The target was a gamma-glutamylcyclotransferase family protein from Culicoides.

Target sequence: MLLSSVIHRHSTNTENSDEIPFKSTLKRVFLYGTLKTGEKNHHLLQCNGNGISKFMCKAITCIKMPLVVATHYNIPFLLNKPGVGYNVKGEIYEVDDQMLKVLDRLEDVGNFYDRETIIFDVLDSNHKESVEAFVYVLNKYPAGLLNESMMSDYRHCHVKRYISPKDRRHGTSKELLWKEY

Starting minibinder sequence: MDERAREFEDLYDEYDDALHAALDSGSVTEDEADELMDRWAEASAVFMQSDDPDDRRAARRVMRDVIARLRQ

This is the structural model for those sequences.
Amino acid sequence: MLLSSVIHRHSTNTENSDEIPFKSTLKRVFLYGTLKTGEKNHHLLQCNGNGISKFMCKAITCIKMPLVVATHYNIPFLLNKPGVGYNVKGEIYEVDDQMLKVLDRLEDVGNFYDRETIIFDVLDSNHKESVEAFVYVLNKYPAGLLNESMMSDYRHCHVKRYISPKDRRHGTSKELLWKEY
Amino acid sequence: MDERAREFEDLYDEYDDALHAALDSGSVTEDEADELMDRWAEASAVFMQSDDPDDRRAARRVMRDVIARLRQ
């Protein structure tokens, strides 16, 4: 059963449905940074050892949120400060549990980023359409981060060059963020 | 699959260098850069996602054409 709709129109699994015998349940994740199509880390979504991901749609946050590029490694951060910044553009992917674990580890969930569920508008649709998806946000961050330029769409031509973890010399992203700001 | 990811990383590094050099020199406008970035993104998605080796080869050619255009 392929989903073309970005909205769950069916009820949650209850006793009145049969077991789904051999298909995993896919989760929706909104990606706004280096994992997007054409960006540096996109290949991590396609590595066989990382699980399954399928592009679903382009999307934009229904609420404004600060998206900034910070540290000397030029890392994009989405801050959980509703109403500040812009509506943020990105991409929604359907992922299996294995891929979700990979993404959670990459984002250091529970220690640095938190995974939240919010609502997105689907872009490039003939119909107004909304979808829920996970997003990685910083709930705790240095206040100085709010002084950085905010953007609606992360694109490497309009920001400083991103430096991937393998080319970095020191520190985790969390350590650098709190040290520099 | 690991080989494809490594090839993508190498091509991306060339593309990233070429794009920023072209923007810094002014040899491309922001509109031209946006168009080339869209071509890159579409081709790189096919290169990474397609199971058809002919599609992957065609996508690689587009990725290299984008790099070449940025280097003029």

All structures and effects on binding described here were computed by a prediction model, not measured in the laboratory.

The first variant changed binder glutamate 30 to glutamine, at a second-helix site with no steady target contact. It was predicted to bind more tightly than the starting design and became the parent. Gln30 hydrogen-bonded to the backbone of target Cys157, while binder His20 stopped packing on target His156. An amide can donate a hydrogen bond where a carboxylate cannot, which may explain the gain.

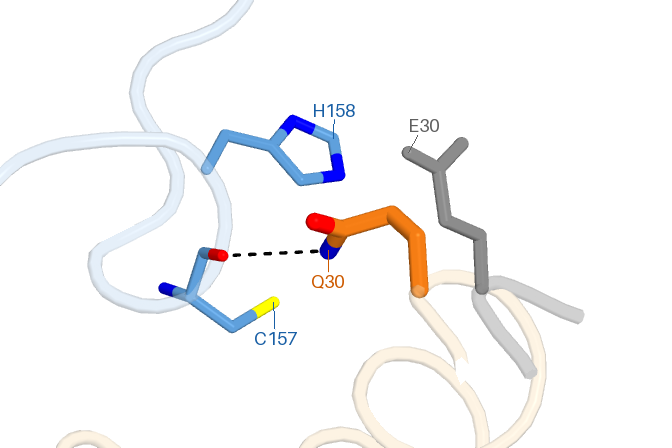
Glutamate 30 to glutamine near target Cys157 and His158, with the old side chain gray, the new one orange and target residues blue. In every panel, a dashed line is a polar contact in that particular model; the text goes by what most predictions agree on, which may be fewer bonds.

In the first helix, aspartate 13 to glutamate was combined with leucine 19 to phenylalanine. Asp13 had formed a salt bridge with target Lys40, and Leu19 had packed on target Cys157. The model suggested that the pair greatly hindered recognition. Glu13 only grazed target Arg161, while Phe19 packed on target His156 and Cys157. The longer acid may have been poorly placed for Lys40, or the ring too bulky.

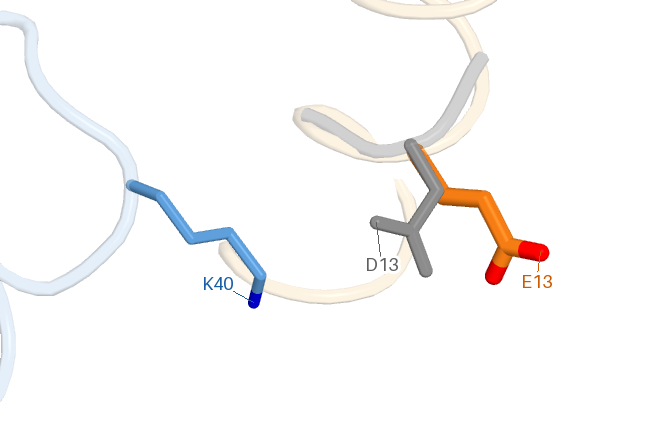
Aspartate 13 to glutamate, with target Lys40.

Aspartate 16 to threonine came with methionine 37 to leucine. Asp16 had been salt-bridged to target Arg161, and Met37, in the second helix, had rested on target Arg155, His156 and Cys157. The computed verdict was a large loss. Leu37 kept those partners, but Thr16 made only marginal contact, and binder Asp34 lost its bonds to target Arg155. Weaker pairing with the arginines was a plausible cause.

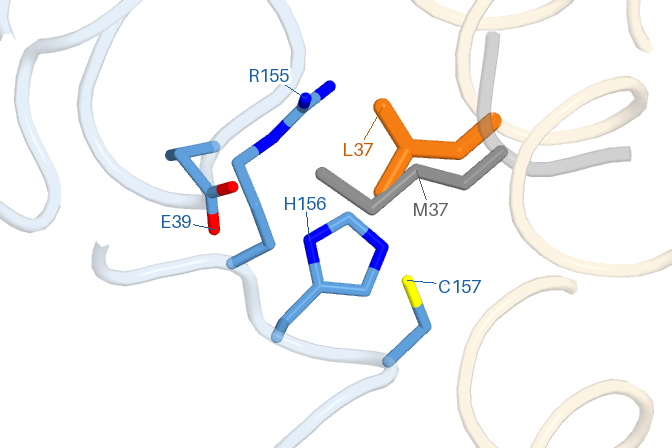
Methionine 37 to leucine, with target Glu39, Arg155, His156 and Cys157.

Leucine 19 to phenylalanine was next paired with alanine 41 to methionine. Leu19 had lain against target Cys157 and Ala41 against target Thr37. Set against the parent, the variant's predicted binding was far inferior. Phe19 again added target His156 and Met41 reached target Arg155, but binder His20 lost its hydrogen bonds to the backbone of target His156 and Val159. The added bulk may have displaced this loop-facing histidine.

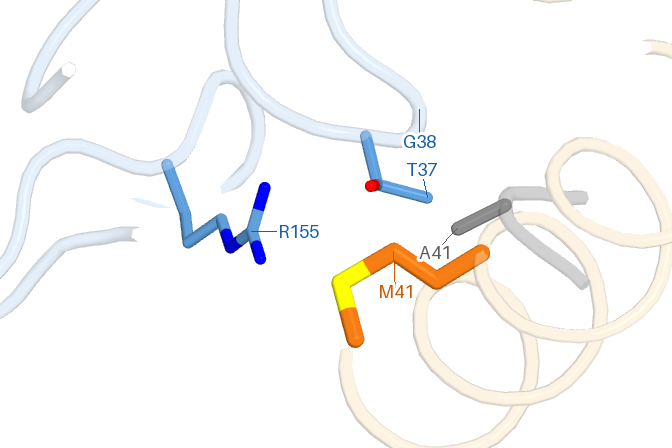
Alanine 41 to methionine, with target Thr37, Gly38 and Arg155.

Aspartate 16 to glutamate and leucine 23 to phenylalanine altered first-helix residues that had contacted target Arg161 and Cys157, respectively. Predicted affinity fell. Glu16 bridged both Lys40 and Arg161 of the target, but Phe23 scarcely reached Cys157, and binder His20 again lost its bonds to the target backbone. The extra charge pairing apparently did not make up for these losses.

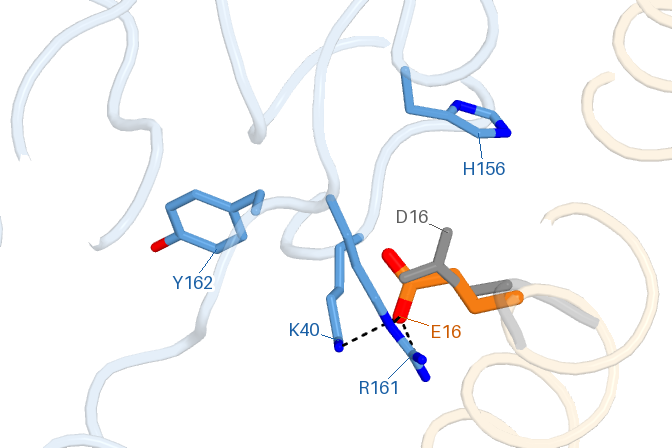
Aspartate 16 to glutamate, with target Lys40, His156, Arg161 and Tyr162.

Alanine 5 to serine accompanied methionine 37 to aspartate. Ala5, early in the first helix, had brushed target His43 and Cys47; Met37 had packed on target Arg155, His156 and Cys157. The variant was expected to bind more tightly, and both edits were carried forward. Ser5 packed on His43, and Asp37 formed a salt bridge with Arg155 and a hydrogen bond with His156. Binder Asp2 and Glu9 also gained polar contacts. These gains probably outweighed repulsion between Asp37 and target Glu39, although neither edit was tested alone.

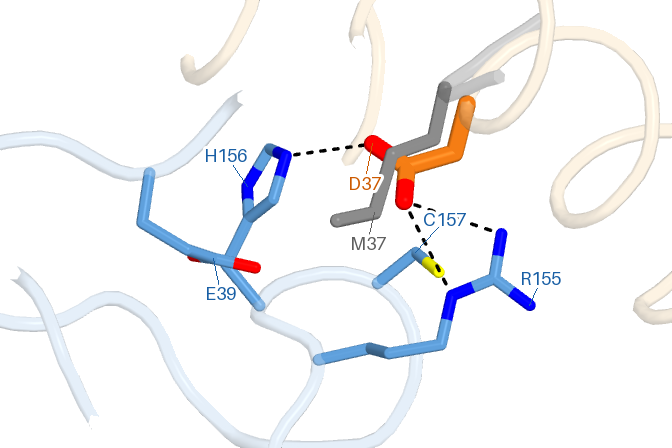
Methionine 37 to aspartate, with target Glu39, Arg155, His156 and Cys157.

Aspartate 16 to glutamine was tried with histidine 20 to tyrosine. Asp16 had bonded to target His156 and Arg161, while His20 had packed on Arg161 and bonded to the backbone of target His156 and Val159. The model indicated poorer recognition. Tyr20 preserved the backbone bonds and added target Lys160, whereas neutral Gln16 retained only the His156 bond. The missing salt bridge to Arg161 was a likely contributor.

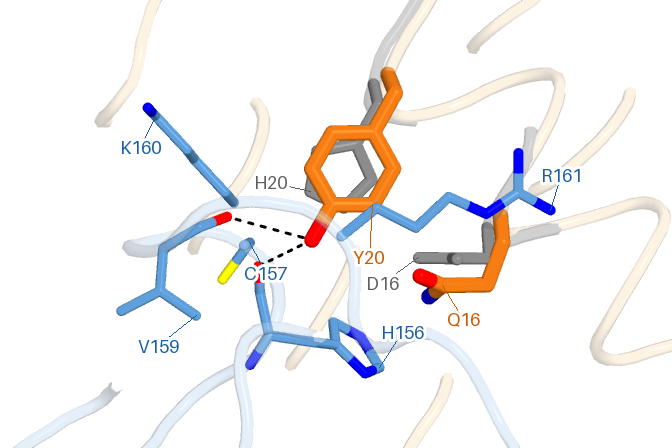
Histidine 20 to tyrosine and aspartate 16 to glutamine, with target His156, Val159, Lys160 and Arg161.

Glutamate 9 to leucine and aspartate 37 to histidine replaced an acid in each helix. Glu9 had engaged target Lys40 and His43, and Asp37 target Arg155, His156 and Cys157. The prediction was a large loss. The model could not place the binder reliably, so new contacts could not be assigned. Removing salt bridges from both helices may have been responsible.

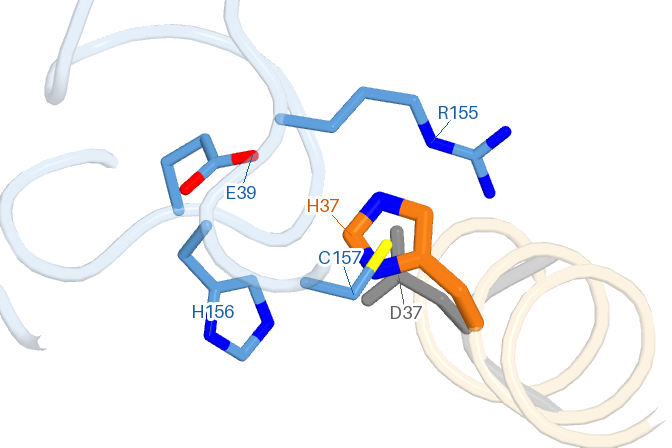
Aspartate 37 to histidine, overlaid on the parent's pose, with target Glu39, Arg155, His156 and Cys157.

Serine 5 to phenylalanine enlarged a residue that had packed on target His43. Compared with the parent, modelled binding was inferior. Phe5 contacted target His43 and Cys47, but binder Asp2 lost its hydrogen bond to target Asn48 and binder Glu9 its salt bridge to target Lys40. The ring may have been too large for the start of the helix to sit well.

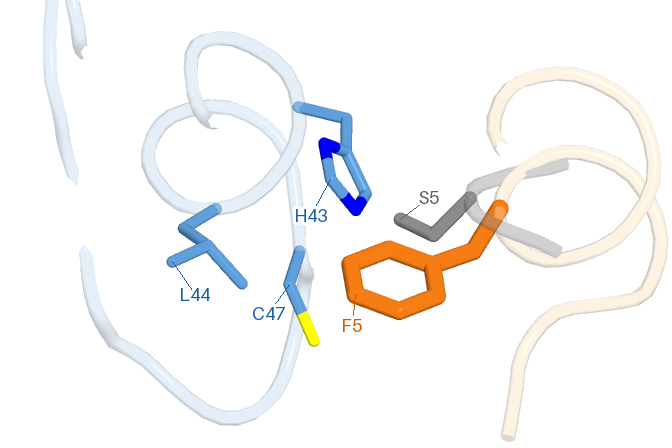
Serine 5 to phenylalanine, with target His43, Leu44 and Cys47.

Serine 44 to aspartate changed a second-helix residue that had only skimmed target Gly38. Predicted affinity stayed about level, and the parent was retained. Asp44 packed on Gly38 and hydrogen-bonded to its backbone. The cost of drawing a carboxylate out of water may have offset that bond.

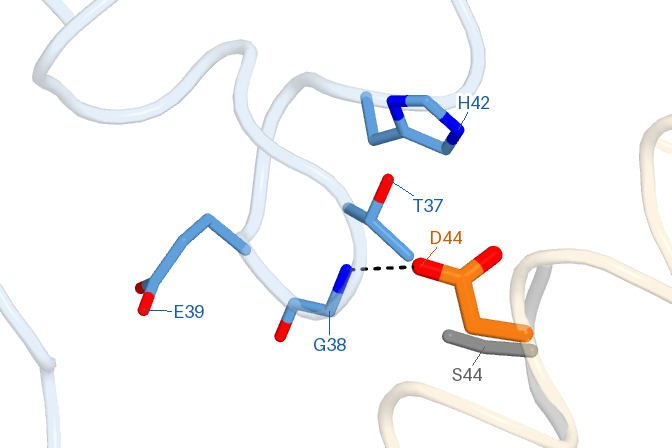
Serine 44 to aspartate, with target Thr37, Gly38, Glu39 and His42.

Tryptophan 40 to leucine removed a second-helix ring that had packed on target Gly38 and bonded to its backbone. The variant was expected to bind about as well as the parent and was not adopted. Leu40 had no stable contact, but binder Tyr12 picked up a bond to the Gly38 backbone, perhaps compensating. Binder Asp2 and Glu9 lost the same bonds as with Phe5, so those losses alone probably did not explain that earlier result.

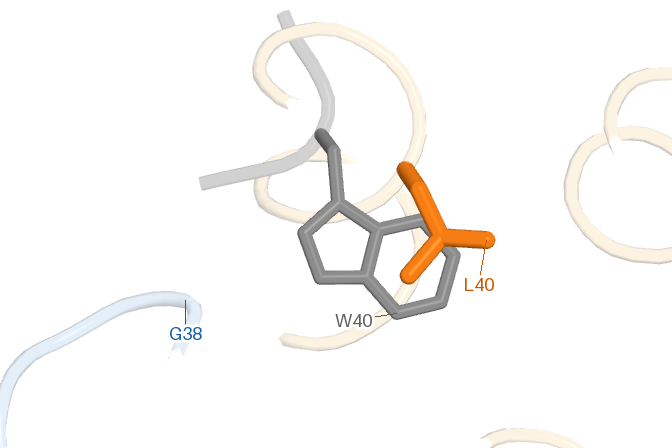
Tryptophan 40 to leucine, with target Gly38.

Phenylalanine 8 to tryptophan was combined with glutamate 9 to lysine. Both original residues had packed on target His43, and Glu9 had also bonded to it and to target Lys40. The model suggested much poorer recognition. Trp8 spread across target Gly38, Lys40 and His43, while Lys9 lost the polar bonds and approached target Lys166. Reversing the charge beside these lysines was probably unfavorable, though the larger ring could have contributed.

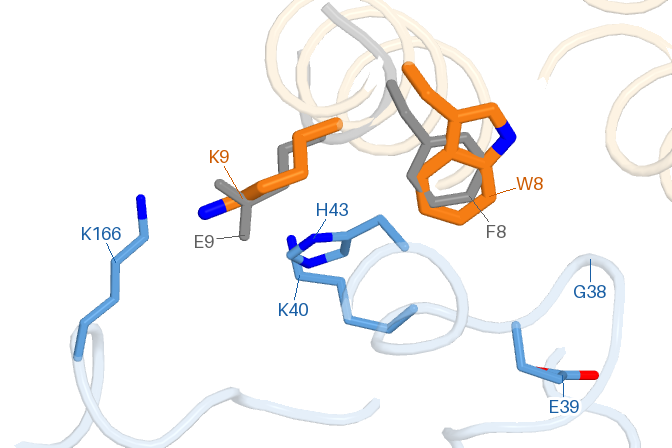
Phenylalanine 8 to tryptophan and glutamate 9 to lysine, with target Gly38, Lys40, His43 and Lys166.

Tyrosine 15 to phenylalanine came with aspartate 17 to glycine. In the first helix, Tyr15 had packed on target His156 and Asp17 had formed a salt bridge with target Arg161. The computed verdict was a gain, and this variant became the parent. Phe15 kept the packing, Gly17 hardly touched Arg161, and binder Glu9 gained a salt bridge with target Lys166. With one bridge traded for another, the contacts did not clearly explain the improvement.

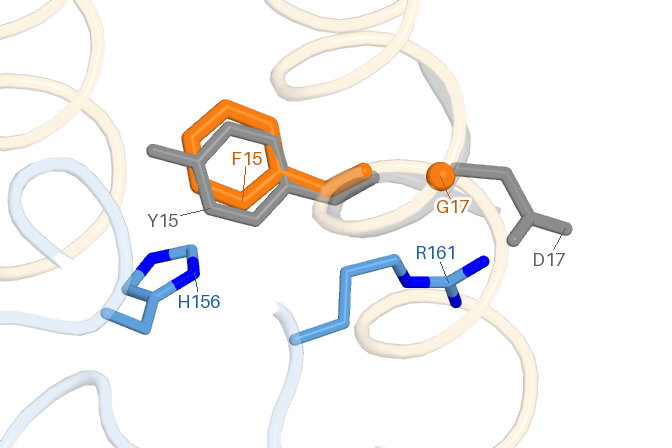
Tyrosine 15 to phenylalanine and aspartate 17 to glycine, with target His156 and Arg161.

Serine 5 to phenylalanine was then tested with histidine 20 to glutamate. Ser5 had hydrogen-bonded to target His43, and His20 to the backbone of target His156 and Val159. Against the parent, predicted binding was far inferior. Phe5 packed on target His43, Leu44 and Cys47, and Glu20 bridged to target Arg161, but the original hydrogen bonds disappeared. Their loss at position 20 may have compounded the penalty seen earlier for Phe5 alone.

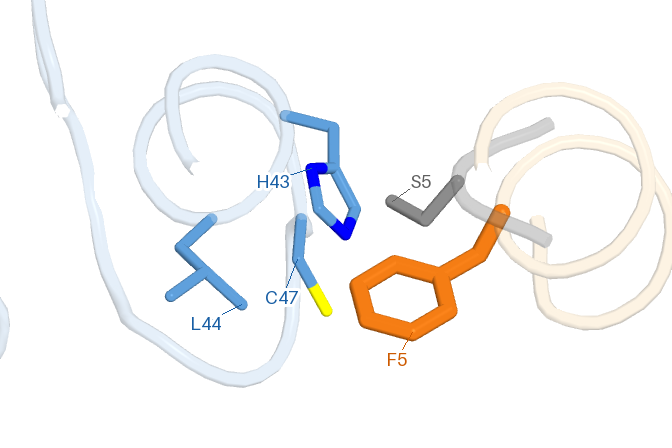
Serine 5 to phenylalanine, with target His43, Leu44 and Cys47.

Glycine 17 to glutamate returned an acid to a site in faint contact with target Arg161. Predicted affinity was essentially unchanged, and the parent stood. Glu17 formed no salt bridge and remained at the margin, which suggested that glycine itself was not required.

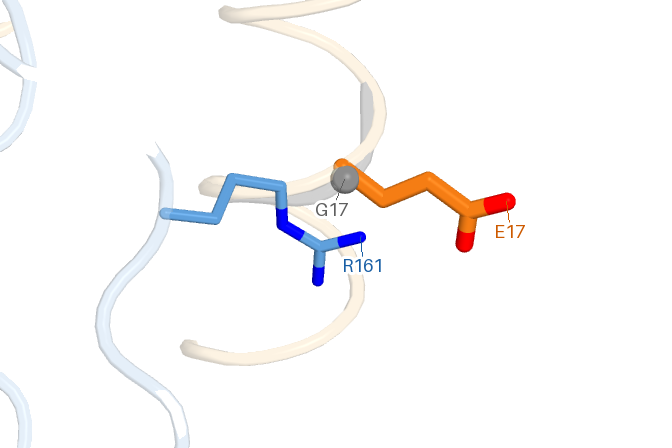
Glycine 17 to glutamate, with target Arg161.

Phenylalanine 8 to leucine and leucine 19 to tyrosine altered residues packed on target His43 and Cys157, respectively. The variant was predicted to bind far less tightly. No dependable pose emerged. Losing the ring at position 8 or crowding position 19, as suspected for Phe19, could have been responsible.

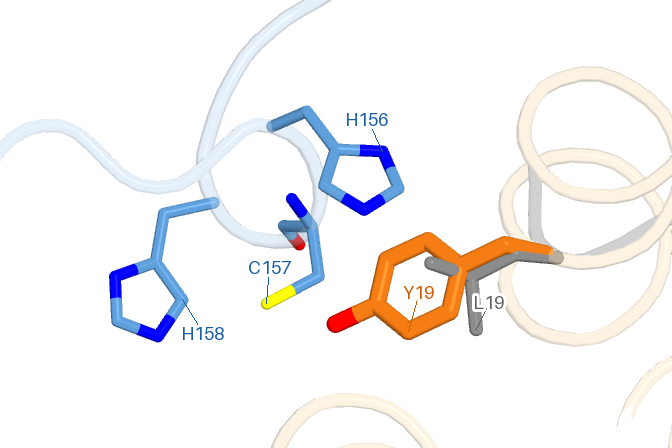
Leucine 19 to tyrosine, overlaid on the parent's pose, with target His156, Cys157 and His158.

Glycine 17 to serine was paired with leucine 23 to tryptophan; the original residues had lightly touched target Arg161 and Cys157, respectively. The model indicated weaker recognition. Ser17 stayed marginal, Trp23 packed on target Cys157 and His158, and binder Ser5 lost its hydrogen bond to target His43. The large ring may have shifted the helix, but the cause was unclear.

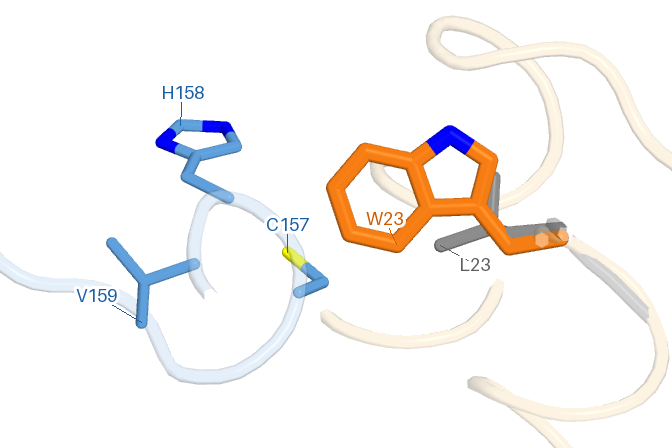
Leucine 23 to tryptophan, with target Cys157, His158 and Val159.

Phenylalanine 8 to valine accompanied aspartate 37 to methionine. Phe8 had packed on target His43, and Asp37 had bonded to target Arg155 and His156. The computed verdict was a large loss. Val8 still touched His43, but binder Glu9 no longer did, and Met37 offered packing without polar bonds. Both helices had probably lost some of their hold.

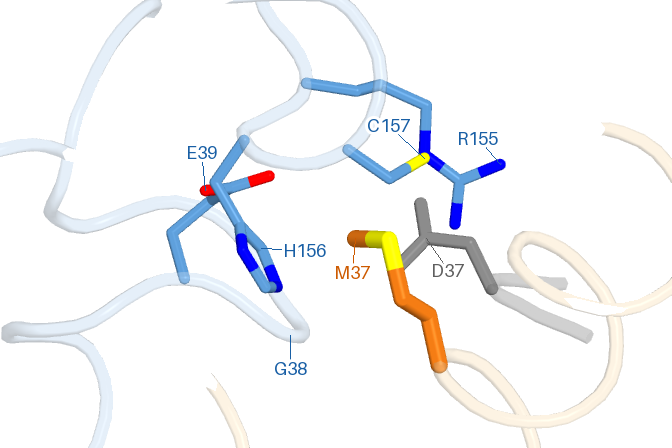
Aspartate 37 to methionine, with target Gly38, Glu39, Arg155, His156 and Cys157.

The best design overall carried alanine 5 to serine, tyrosine 15 to phenylalanine, aspartate 17 to glycine, glutamate 30 to glutamine and methionine 37 to aspartate. Its predicted binding was far better than that of the starting design, and its interface was modelled confidently.

Final sequence: MDERSREFEDLYDEFDGALHAALDSGSVTQDEADELDDRWAEASAVFMQSDDPDDRRAARRVMRDVIARLRQ

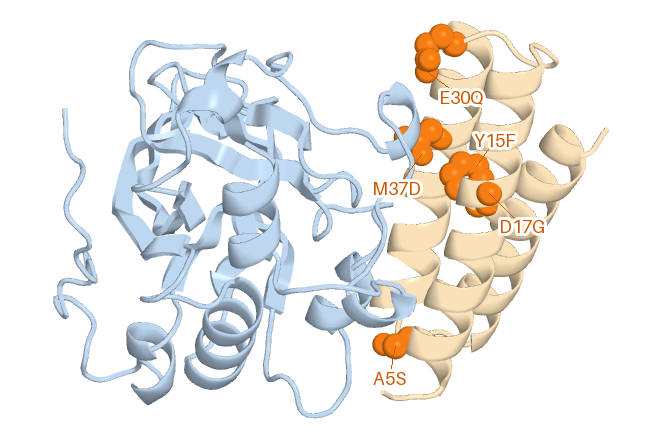
The final complex, with the target pale blue, the binder pale orange and side chains that differ from the start as orange spheres.

The predictions favored binder acids facing the target's basic residues: Glu9 and Asp13 at Lys40, Glu9 also at Lys166, Asp16 at Arg161, and Asp37 and Asp38 at Arg155. They also favored hydrogen-bond donors, binder His20 and Gln30, along the backbone of target His156 to Val159. Target His43 appeared best suited by a small Ser5 beside an aromatic Phe8, while binder Tyr12, Phe15 and Leu19 covered target His156 and Cys157. Binder positions 17, 40 and 44 tolerated the single edits tried.

The predictions disfavored a large ring at binder position 5 and, on evidence from paired edits only, rings at 19 or 23, replacement of Phe8 or His20, and changes to the acids at 9, 13, 16 or 37. Extra packing or a new salt bridge generally did not improve predicted binding when existing polar contacts were lost with it.